User: The target is the MIP18 family-like domain-containing protein from Schistosomatidae, possibly just one domain of it.

Target sequence: MLENLNPTLHAPTKPRLNKPSVNLNDFNWDGEREPINAAEIFDHIRDIQDPEHPHSLEVLGVLNDEWIHVNDEESWVCVEYSPTIPGCSMATLIGLAIKVKLIRSLPRRFKIEVKVKPGTHDTEDDINKQLADKERVAAALENPALVKLVNNCLTVPSD

Starting binder sequence: QKEALKKLSKDDKEEIIDFLDEILYLVYDMMRTGSNVYRLKRIKDIFIELIVKLKGVSNELQELLKDILKPLESGDYKKAIKIIRDFIKDIKNA

Modelled complex:
């Protein structure tokens, strides 16, 4: 198992959109839905916890809002991520955690693609093939041990 | 009285439950992160879809859905969760 013992940390560059009080009448309830964009996608995934380090994927430089591509009209999103080292043994788990977070957070019509950023991992082609295989991803998420690892990254209470 | 829920097909019940589960996840995630603007936009879109789906079934059911909005506006997310879970339970039992 390869582990990056001294990861480089990156300061967050974009604030989260929080309001101290919320008035739902400020949203246009009678209008068309607002499109989903890369900033929203990044807001959903930026705080996913790395499985091996006590840091978020944003802080570790694994995720960057510039590596997110959204086509709202076609209901499609692609997130590229960069493991901290080319030999990271947890790269597939990280990609799976990103995919699961977006499945849970986005409308069901959305097609979600998660890929290792080209040139950033020794086995990126195999990882990308695994993440793109819908039946393989579904089967992996029936494994309770793997689901527990994913939920820990997503900070879902273990009960 | 939940008589209108009995008029829903099995497929419609499952679809409504899926939408409510999605709202429920977004509310939990707002509580965890404090990041609410994007998530409230998605919750709004889901409510619009639910109101359309329930069109022609019951105004009473549409009013029940709107009861979820009040605690969301006041930031009482625990109350919103309770109302959502109770509604899911009523649909499953109908």
């Amino acid at each position: 198992m390869l582990e990056n013992l001294n990861p480089t940390l990156h300061a967050p560059t974009k604030p989260r959109l929080n309001k101290p009080s919320v008035n739902l009448n400020d949203f246009n309830w009678d209008g068309e839905r607002e499109p989903i964009n890369a900033a929203e996608i990044f807001d959903h995934i930026r705080d996913i916890q790395d499985p091996e380090h006590p840091h978020s994927l944003e802080v570790l430089g694994v995720l960057n809002d510039e590596w997110i591509h959204v086509n709202d009209e076609e209901s499609w999103v692609c997130v590229e991520y960069s493991p901290t080292i080319p030999g990271c043994s947890m790269a597939t788990l990280i990609g799976l955690a990103i995919k699961v977070k977006l499945i849970r957070s986005l409308p069901r019509r959305f097609k979600i693609e998660v890929k290792v950023k080209p040139g950033t991992h020794d086995t990126e082609d195999d990882i990308n093939k695994q993440l793109a295989d819908k039946e393989r991803v579904a089967a992996a998420l029936e494994n309770p041990a793997l689901v527990k690892l994913v939920n820990n990254c997503l900070t879902v209470p273990s009960d | 009285q939940k008589e209108a829920l009995k008029k829903l097909s099995k497929d419609d019940k499952e679809e409504i439950i899926d939408f409510l589960d999605e709202i429920l996840y977004l509310v939990y995630d707002m509580m965890r992160t404090g990041s609410n603007v994007y998530r409230l936009k998605r919750i709004k879109d889901i409510f619009i879809e639910l109101i359309v789906k329930l069109k022609g079934v019951s105004n009473e059911l549409q009013e029940l859905l709107k009861d979820i909005l009040k605690p969301l506006e006041s930031g009482d997310y625990k109350k919103a969760i309770k109302i959502i879970r109770d509604f899911i339970k009523d649909i499953k039992n109908a």

Advisor: All structures and outcomes here come from computation, not from measurement.

User: Estimate whether Tyr38Met in the binder improves, impairs or maintains binding.

Advisor: It likely impairs binding, by a wide margin. The binder's Tyr38 lies against target Leu17, Ala39, Glu40 and Asp43, whereas methionine reaches only Glu40. A slim, flexible chain probably cannot fill the space a broad ring does. The starting design stays.

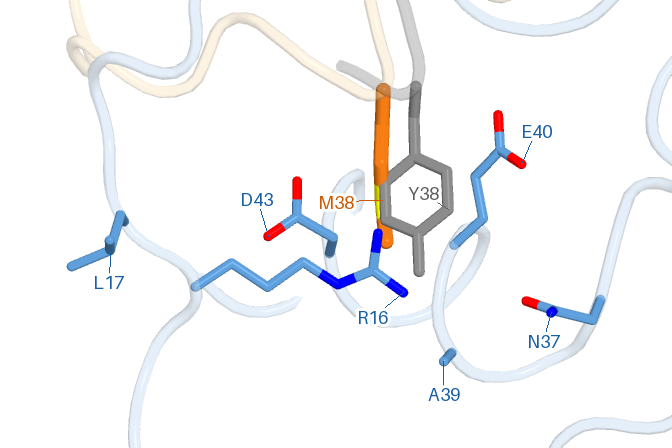
Tyr38Met near target Leu17, Ala39, Glu40 and Asp43, with the old side chain gray, the new one orange and target residues blue. Throughout, dashed lines are the polar contacts of just the one model drawn; the description keeps to bonds found in a majority of the models.

User: Is Glu22Gln likely to strengthen binding?

Advisor: Yes, likely. Glu22, in the binder's second helix, only grazes the target. Glutamine rests on target Arg104 and hydrogen-bonds to the backbone of Ile103, Arg104 and Leu106. Its amide can donate hydrogen bonds to backbone carbonyls, which a charged carboxylate cannot, and that may explain the gain. This becomes the best design so far.

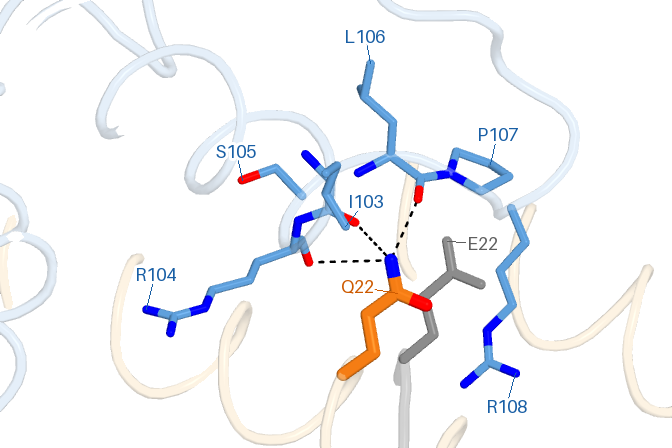
Glu22Gln beside target residues Ile103 to Arg108.

User: With Glu14Lys/Asp18Leu/Leu40Ile/Lys55Pro added, would you call the result a stronger or weaker binder?

Advisor: Stronger, by prediction, though the contacts do not show why. Binder position 18 trades a backbone hydrogen bond with target Arg108 for a glancing touch, position 40 leaves target Val22, and positions 14 and 55 make no lasting contact before or after. No single substitution can take the credit, and all four carry forward.

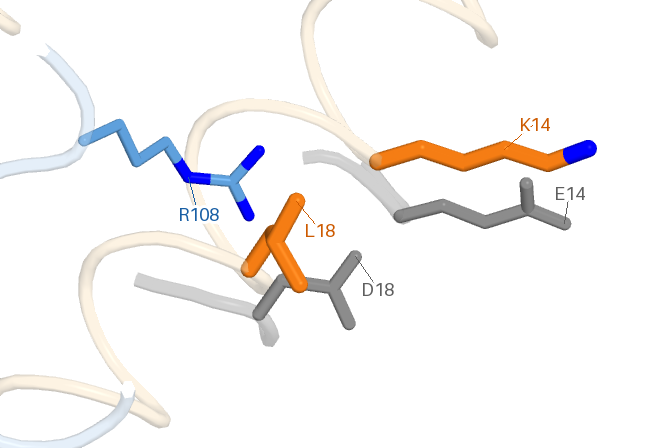
Asp18Leu and Glu14Lys, shown with target Arg108.

User: Does Glu73Ile weaken or strengthen the binder's grip?

Advisor: Neither; the predicted grip is essentially unchanged. In the binder's fourth helix, isoleucine keeps glutamate's contact with target Leu24 and adds Val22. A nonpolar side chain suits these neighbors, yet brings no net gain, so Glu73 stays.

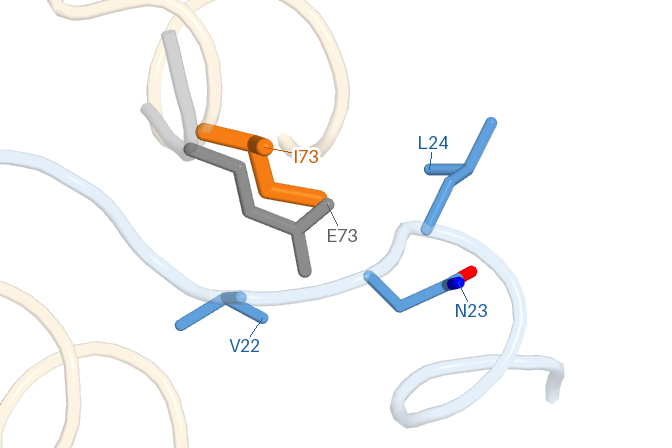
Glu73Ile near target Val22, Asn23 and Leu24.

User: Estimate the effect of Leu26Glu/Asp29Asn/Arg42Leu/Ile51Gln on binding.

Advisor: It likely impairs binding severely, and no reliable complex emerges. In the best design so far, binder Leu26 rests on target Ser105, Asp29 pairs with target Lys101, and Ile51 brushes target Trp29. Binder Arg42 pairs with target Glu40 and lies against Ile36 and Pro107. Removing the charges behind those salt bridges is a plausible cause, but the substitutions cannot be judged separately. The variant is dropped.

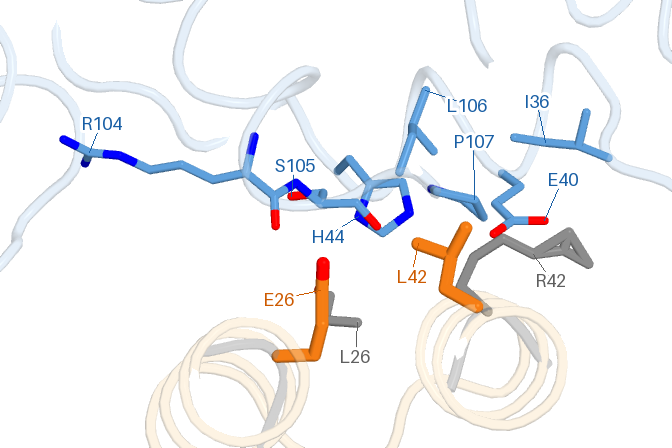
Arg42Leu and Leu26Glu overlaid on the earlier pose, near target Ile36, Glu40, Ser105 and Pro107.

User: Is Phe19Met/Val37Thr/Arg42Lys/Glu49Asn likely to strengthen binding?

Advisor: No, it probably weakens it greatly, leaving the binder without a trustworthy placement. Beforehand, binder Phe19 lies on target Arg108, Val37 on target Leu17, and Glu49 forms a salt bridge with target Arg109. Lysine keeps the charge at binder position 42 but lacks arginine's flat, hydrogen-bonding head. Any of these changes could matter, and none is kept.

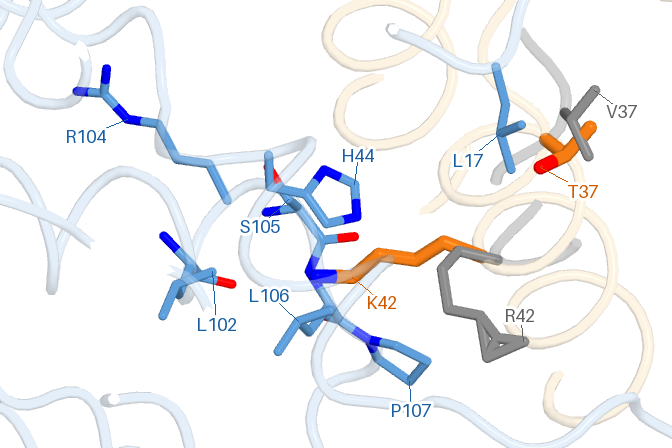
Arg42Lys and Val37Thr overlaid on the earlier pose, near target Leu17, His44 and Arg104 to Pro107.

User: Would Leu65Thr make a stronger or weaker binder?

Advisor: Neither; predicted binding is comparable to before. Threonine, like leucine, touches target Trp29 from the binder's fourth helix, so this spot seems to tolerate a smaller, more polar residue. Binder Ser35 loses its contacts with target Arg16 and Leu17 at no evident net cost. Leu65 stays.

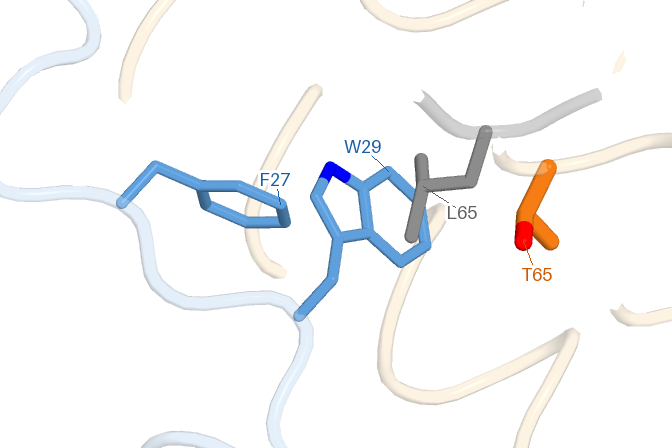
Leu65Thr beside target Phe27 and Trp29.

User: Could you tell me whether Lys44Leu weakens or strengthens the grip?

Advisor: It is predicted to weaken it sharply, with no dependable binding arrangement found. Lys44, in the binder's third helix, only skims target Trp29 and Glu34, so its contacts do not account for so large an effect. Its positive charge may suit this acidic target loop, but that is conjecture. Lys44 is retained.

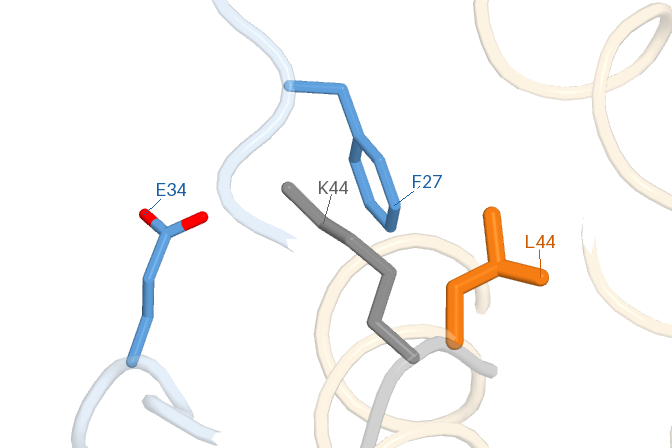
Lys44Leu overlaid on the earlier pose, near target Phe27 and Glu34.

User: Estimate whether Asn36Met/Asp45Leu/Ile46Arg/Ile48Tyr improves, impairs or maintains binding.

Advisor: It likely impairs binding heavily, and the binder shifts position. Binder Asp45 had paired with target Arg109 and touched Arg33 and Pro107; leucine meets Trp29 and Glu34 instead. Binder Tyr48 keeps target Trp29 and gains Phe27 but loses Gly31 through Arg33. Binder position 46 still touches target Pro107, and position 36 remains marginal. Removing an acid and adding a base near target arginines may contribute, though neither is tested alone. The set is discarded.

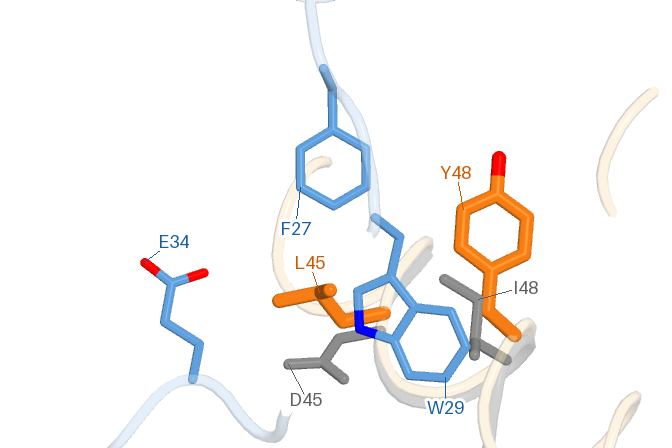
Asp45Leu and Ile48Tyr near target Phe27, Trp29 and Glu34, with the old binder overlaid on the new pose.

User: Is Asp29Ile/Thr33Tyr/Ser35Gln/Gln62Met likely to strengthen binding?

Advisor: No, it probably weakens it drastically, and the modelled placement becomes uncertain. Isoleucine cannot reproduce binder Asp29's salt bridge with target Lys101. Binder Thr33 and Ser35 both sit against target Arg16, with the serine also hydrogen-bonding to Leu17 and Asp43, so larger residues might crowd that area. Binder Gln62 had no stable contact. The cause is unresolved, and nothing carries forward.

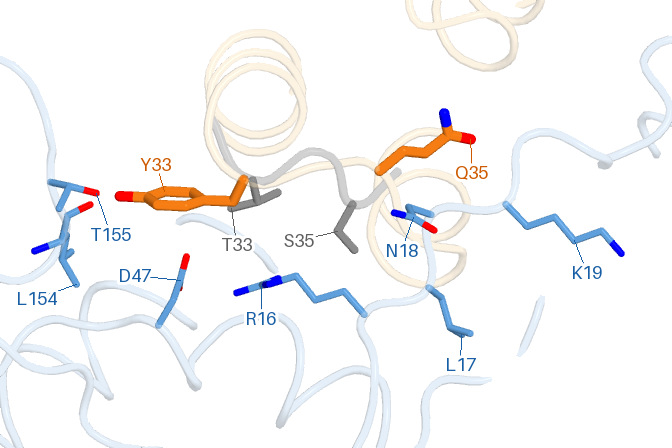
Ser35Gln and Thr33Tyr overlaid on the earlier pose, near target Arg16 to Lys19, Asp47 and Thr155.

User: If Arg32Lys/Thr33Val/Ile40Leu/Ile48Leu were made, would the binder be stronger or weaker?

Advisor: Weaker, according to the prediction. Binder Lys32 keeps arginine's hydrogen bond to target Thr155 and adds one to the Leu154 backbone, but loses the salt bridge with Asp47. Binder Val33 stays on target Arg16, Leu40 picks up target Pro20 and Leu24, and Leu48 loses target Gly31 and Glu32. These conservative swaps may together loosen the fit, so the best design so far stands.

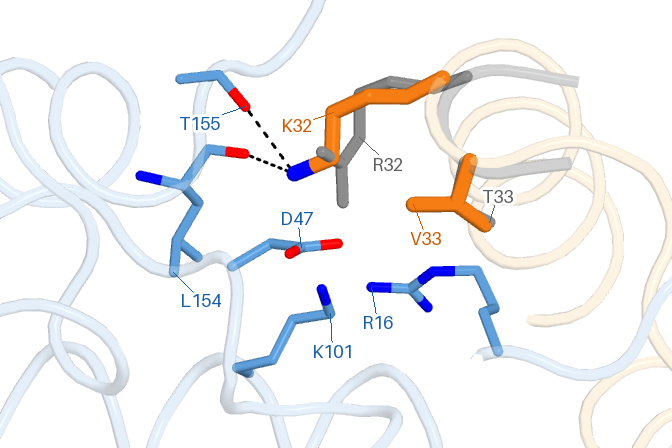
Arg32Lys and Thr33Val near target Arg16, Asp47, Lys101 and Thr155.

User: Does Lys41Asn weaken or strengthen the grip?

Advisor: Neither; the modelled grip is about the same. Asparagine still touches target Glu34 but gives up lysine's salt bridge with it. That charge pair seems dispensable, although binder Glu15 newly pairs with target Arg108 and could compensate. Lys41 stays.

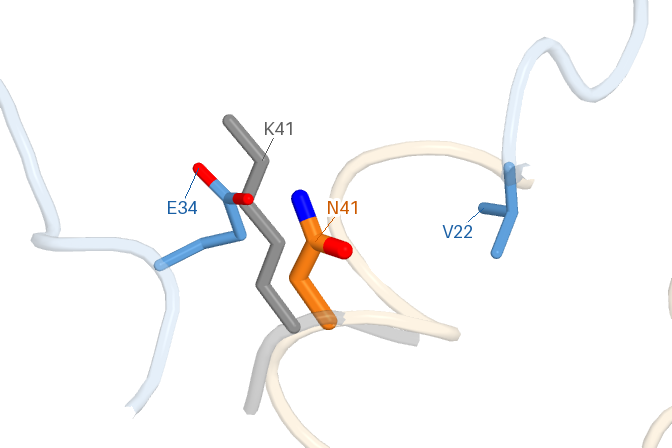
Lys41Asn near target Val22 and Glu34.

User: Estimate what Glu49Lys does to binding.

Advisor: It likely impairs binding a great deal. Glu49, in the binder's third helix, forms a salt bridge with target Arg109, while lysine finds no lasting partner. The reversal probably turns attraction into repulsion beside the target's Arg108 and Arg109. Glu49 is kept.

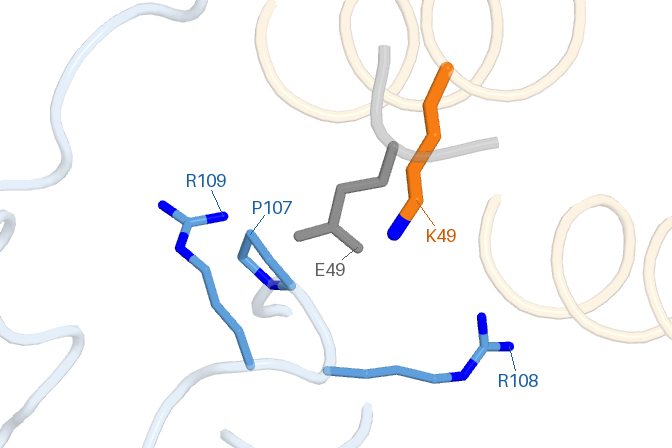
Glu49Lys near target Pro107, Arg108 and Arg109.

User: Is Leu26Arg likely to strengthen binding?

Advisor: No, it probably weakens it considerably. Arginine replaces leucine's packing on target Ser105 with a hydrogen bond to that residue's backbone, but the binder shifts, and its Ser35 loses target Arg16, Leu17 and Asp43. The site may favor a compact, uncharged residue, which would also fit the earlier variant containing Leu26Glu. Leu26 remains.

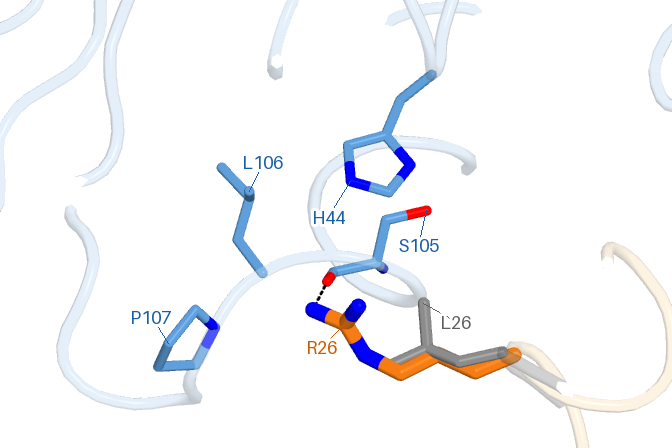
Leu26Arg near target His44, Ser105, Leu106 and Pro107.

User: Would you call the Asp29Tyr/Ser35Ala/Asp45Tyr/Glu73Asp variant a stronger or weaker binder?

Advisor: Much weaker, in the prediction. The tyrosines at binder positions 29 and 45 hydrogen-bond to target Asp47 and Glu34, respectively, but forfeit the salt bridges with Lys101 and Arg109. Binder Ala35 gives up serine's hydrogen bonds and touches target Pro20, while Asp73 moves from target Leu24 to Val22. Binder Arg32 also loses target Asp47 and Thr155. The new contacts apparently cannot offset the combined losses, and the variant is set aside.

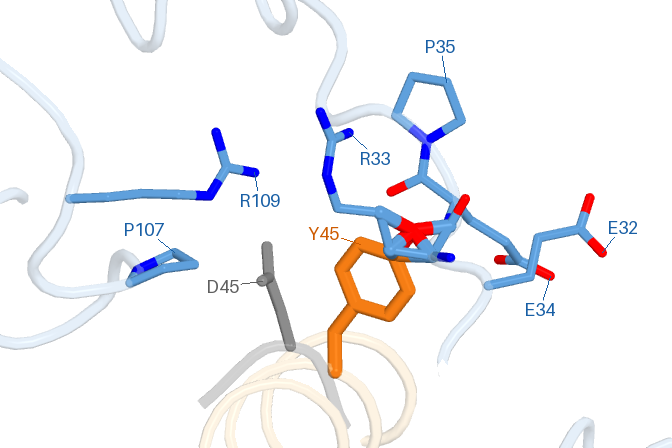
Asp45Tyr near target Glu32 to Pro35, Pro107 and Arg109.

User: Could you tell me whether Leu18Met weakens or strengthens the grip?

Advisor: Neither; the expected grip hardly changes. Methionine settles against target Arg108, which leucine only grazes, but the closer contact brings no clear benefit. Leu18 stays.

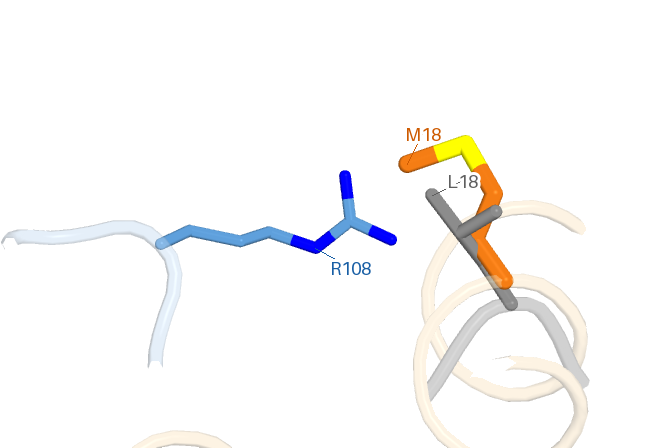
Leu18Met beside target Arg108.

User: Which design is best overall, and what does this target want from a binder?

Advisor: The best carries Glu14Lys/Asp18Leu/Glu22Gln/Leu40Ile/Lys55Pro. It is predicted to bind far better than the starting design, with a confidently modelled interface.

Final binder sequence: QKEALKKLSKDDKKEIILFLDQILYLVYDMMRTGSNVYRIKRIKDIFIELIVKLPGVSNELQELLKDILKPLESGDYKKAIKIIRDFIKDIKNA

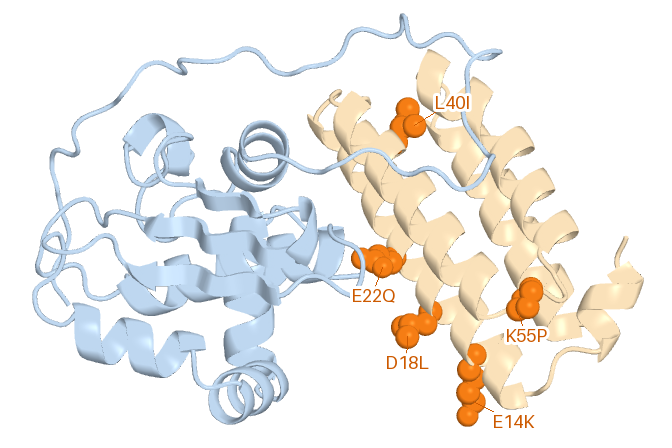
The final complex, with the target pale blue, the binder pale orange and side chains that differ from the start as orange spheres.

The predictions favor an interface carried mainly by the binder's second and third helices. Single substitutions support an amide at binder position 22 for the target backbone around Arg104, leucine at 26 against target Ser105, an aromatic ring at 38 against target Leu17 and Ala39, and an acid at 49 facing target Arg109. They also favor lysine over leucine at 44, for unclear reasons.

Less certainly, since they changed only in groups, the predictions favor binder Asp29 opposite target Lys101, Arg32 opposite target Asp47, Arg42 opposite target Glu40, and Asp45 opposite target Arg109. Binder positions 18, 41, 65 and 73 tolerate the single substitutions tried, without gain.

The changes to avoid, by these predictions, are replacing the ring at binder position 38 with a slim chain, putting a positive charge at 26 or 49, and stripping several salt bridges at once.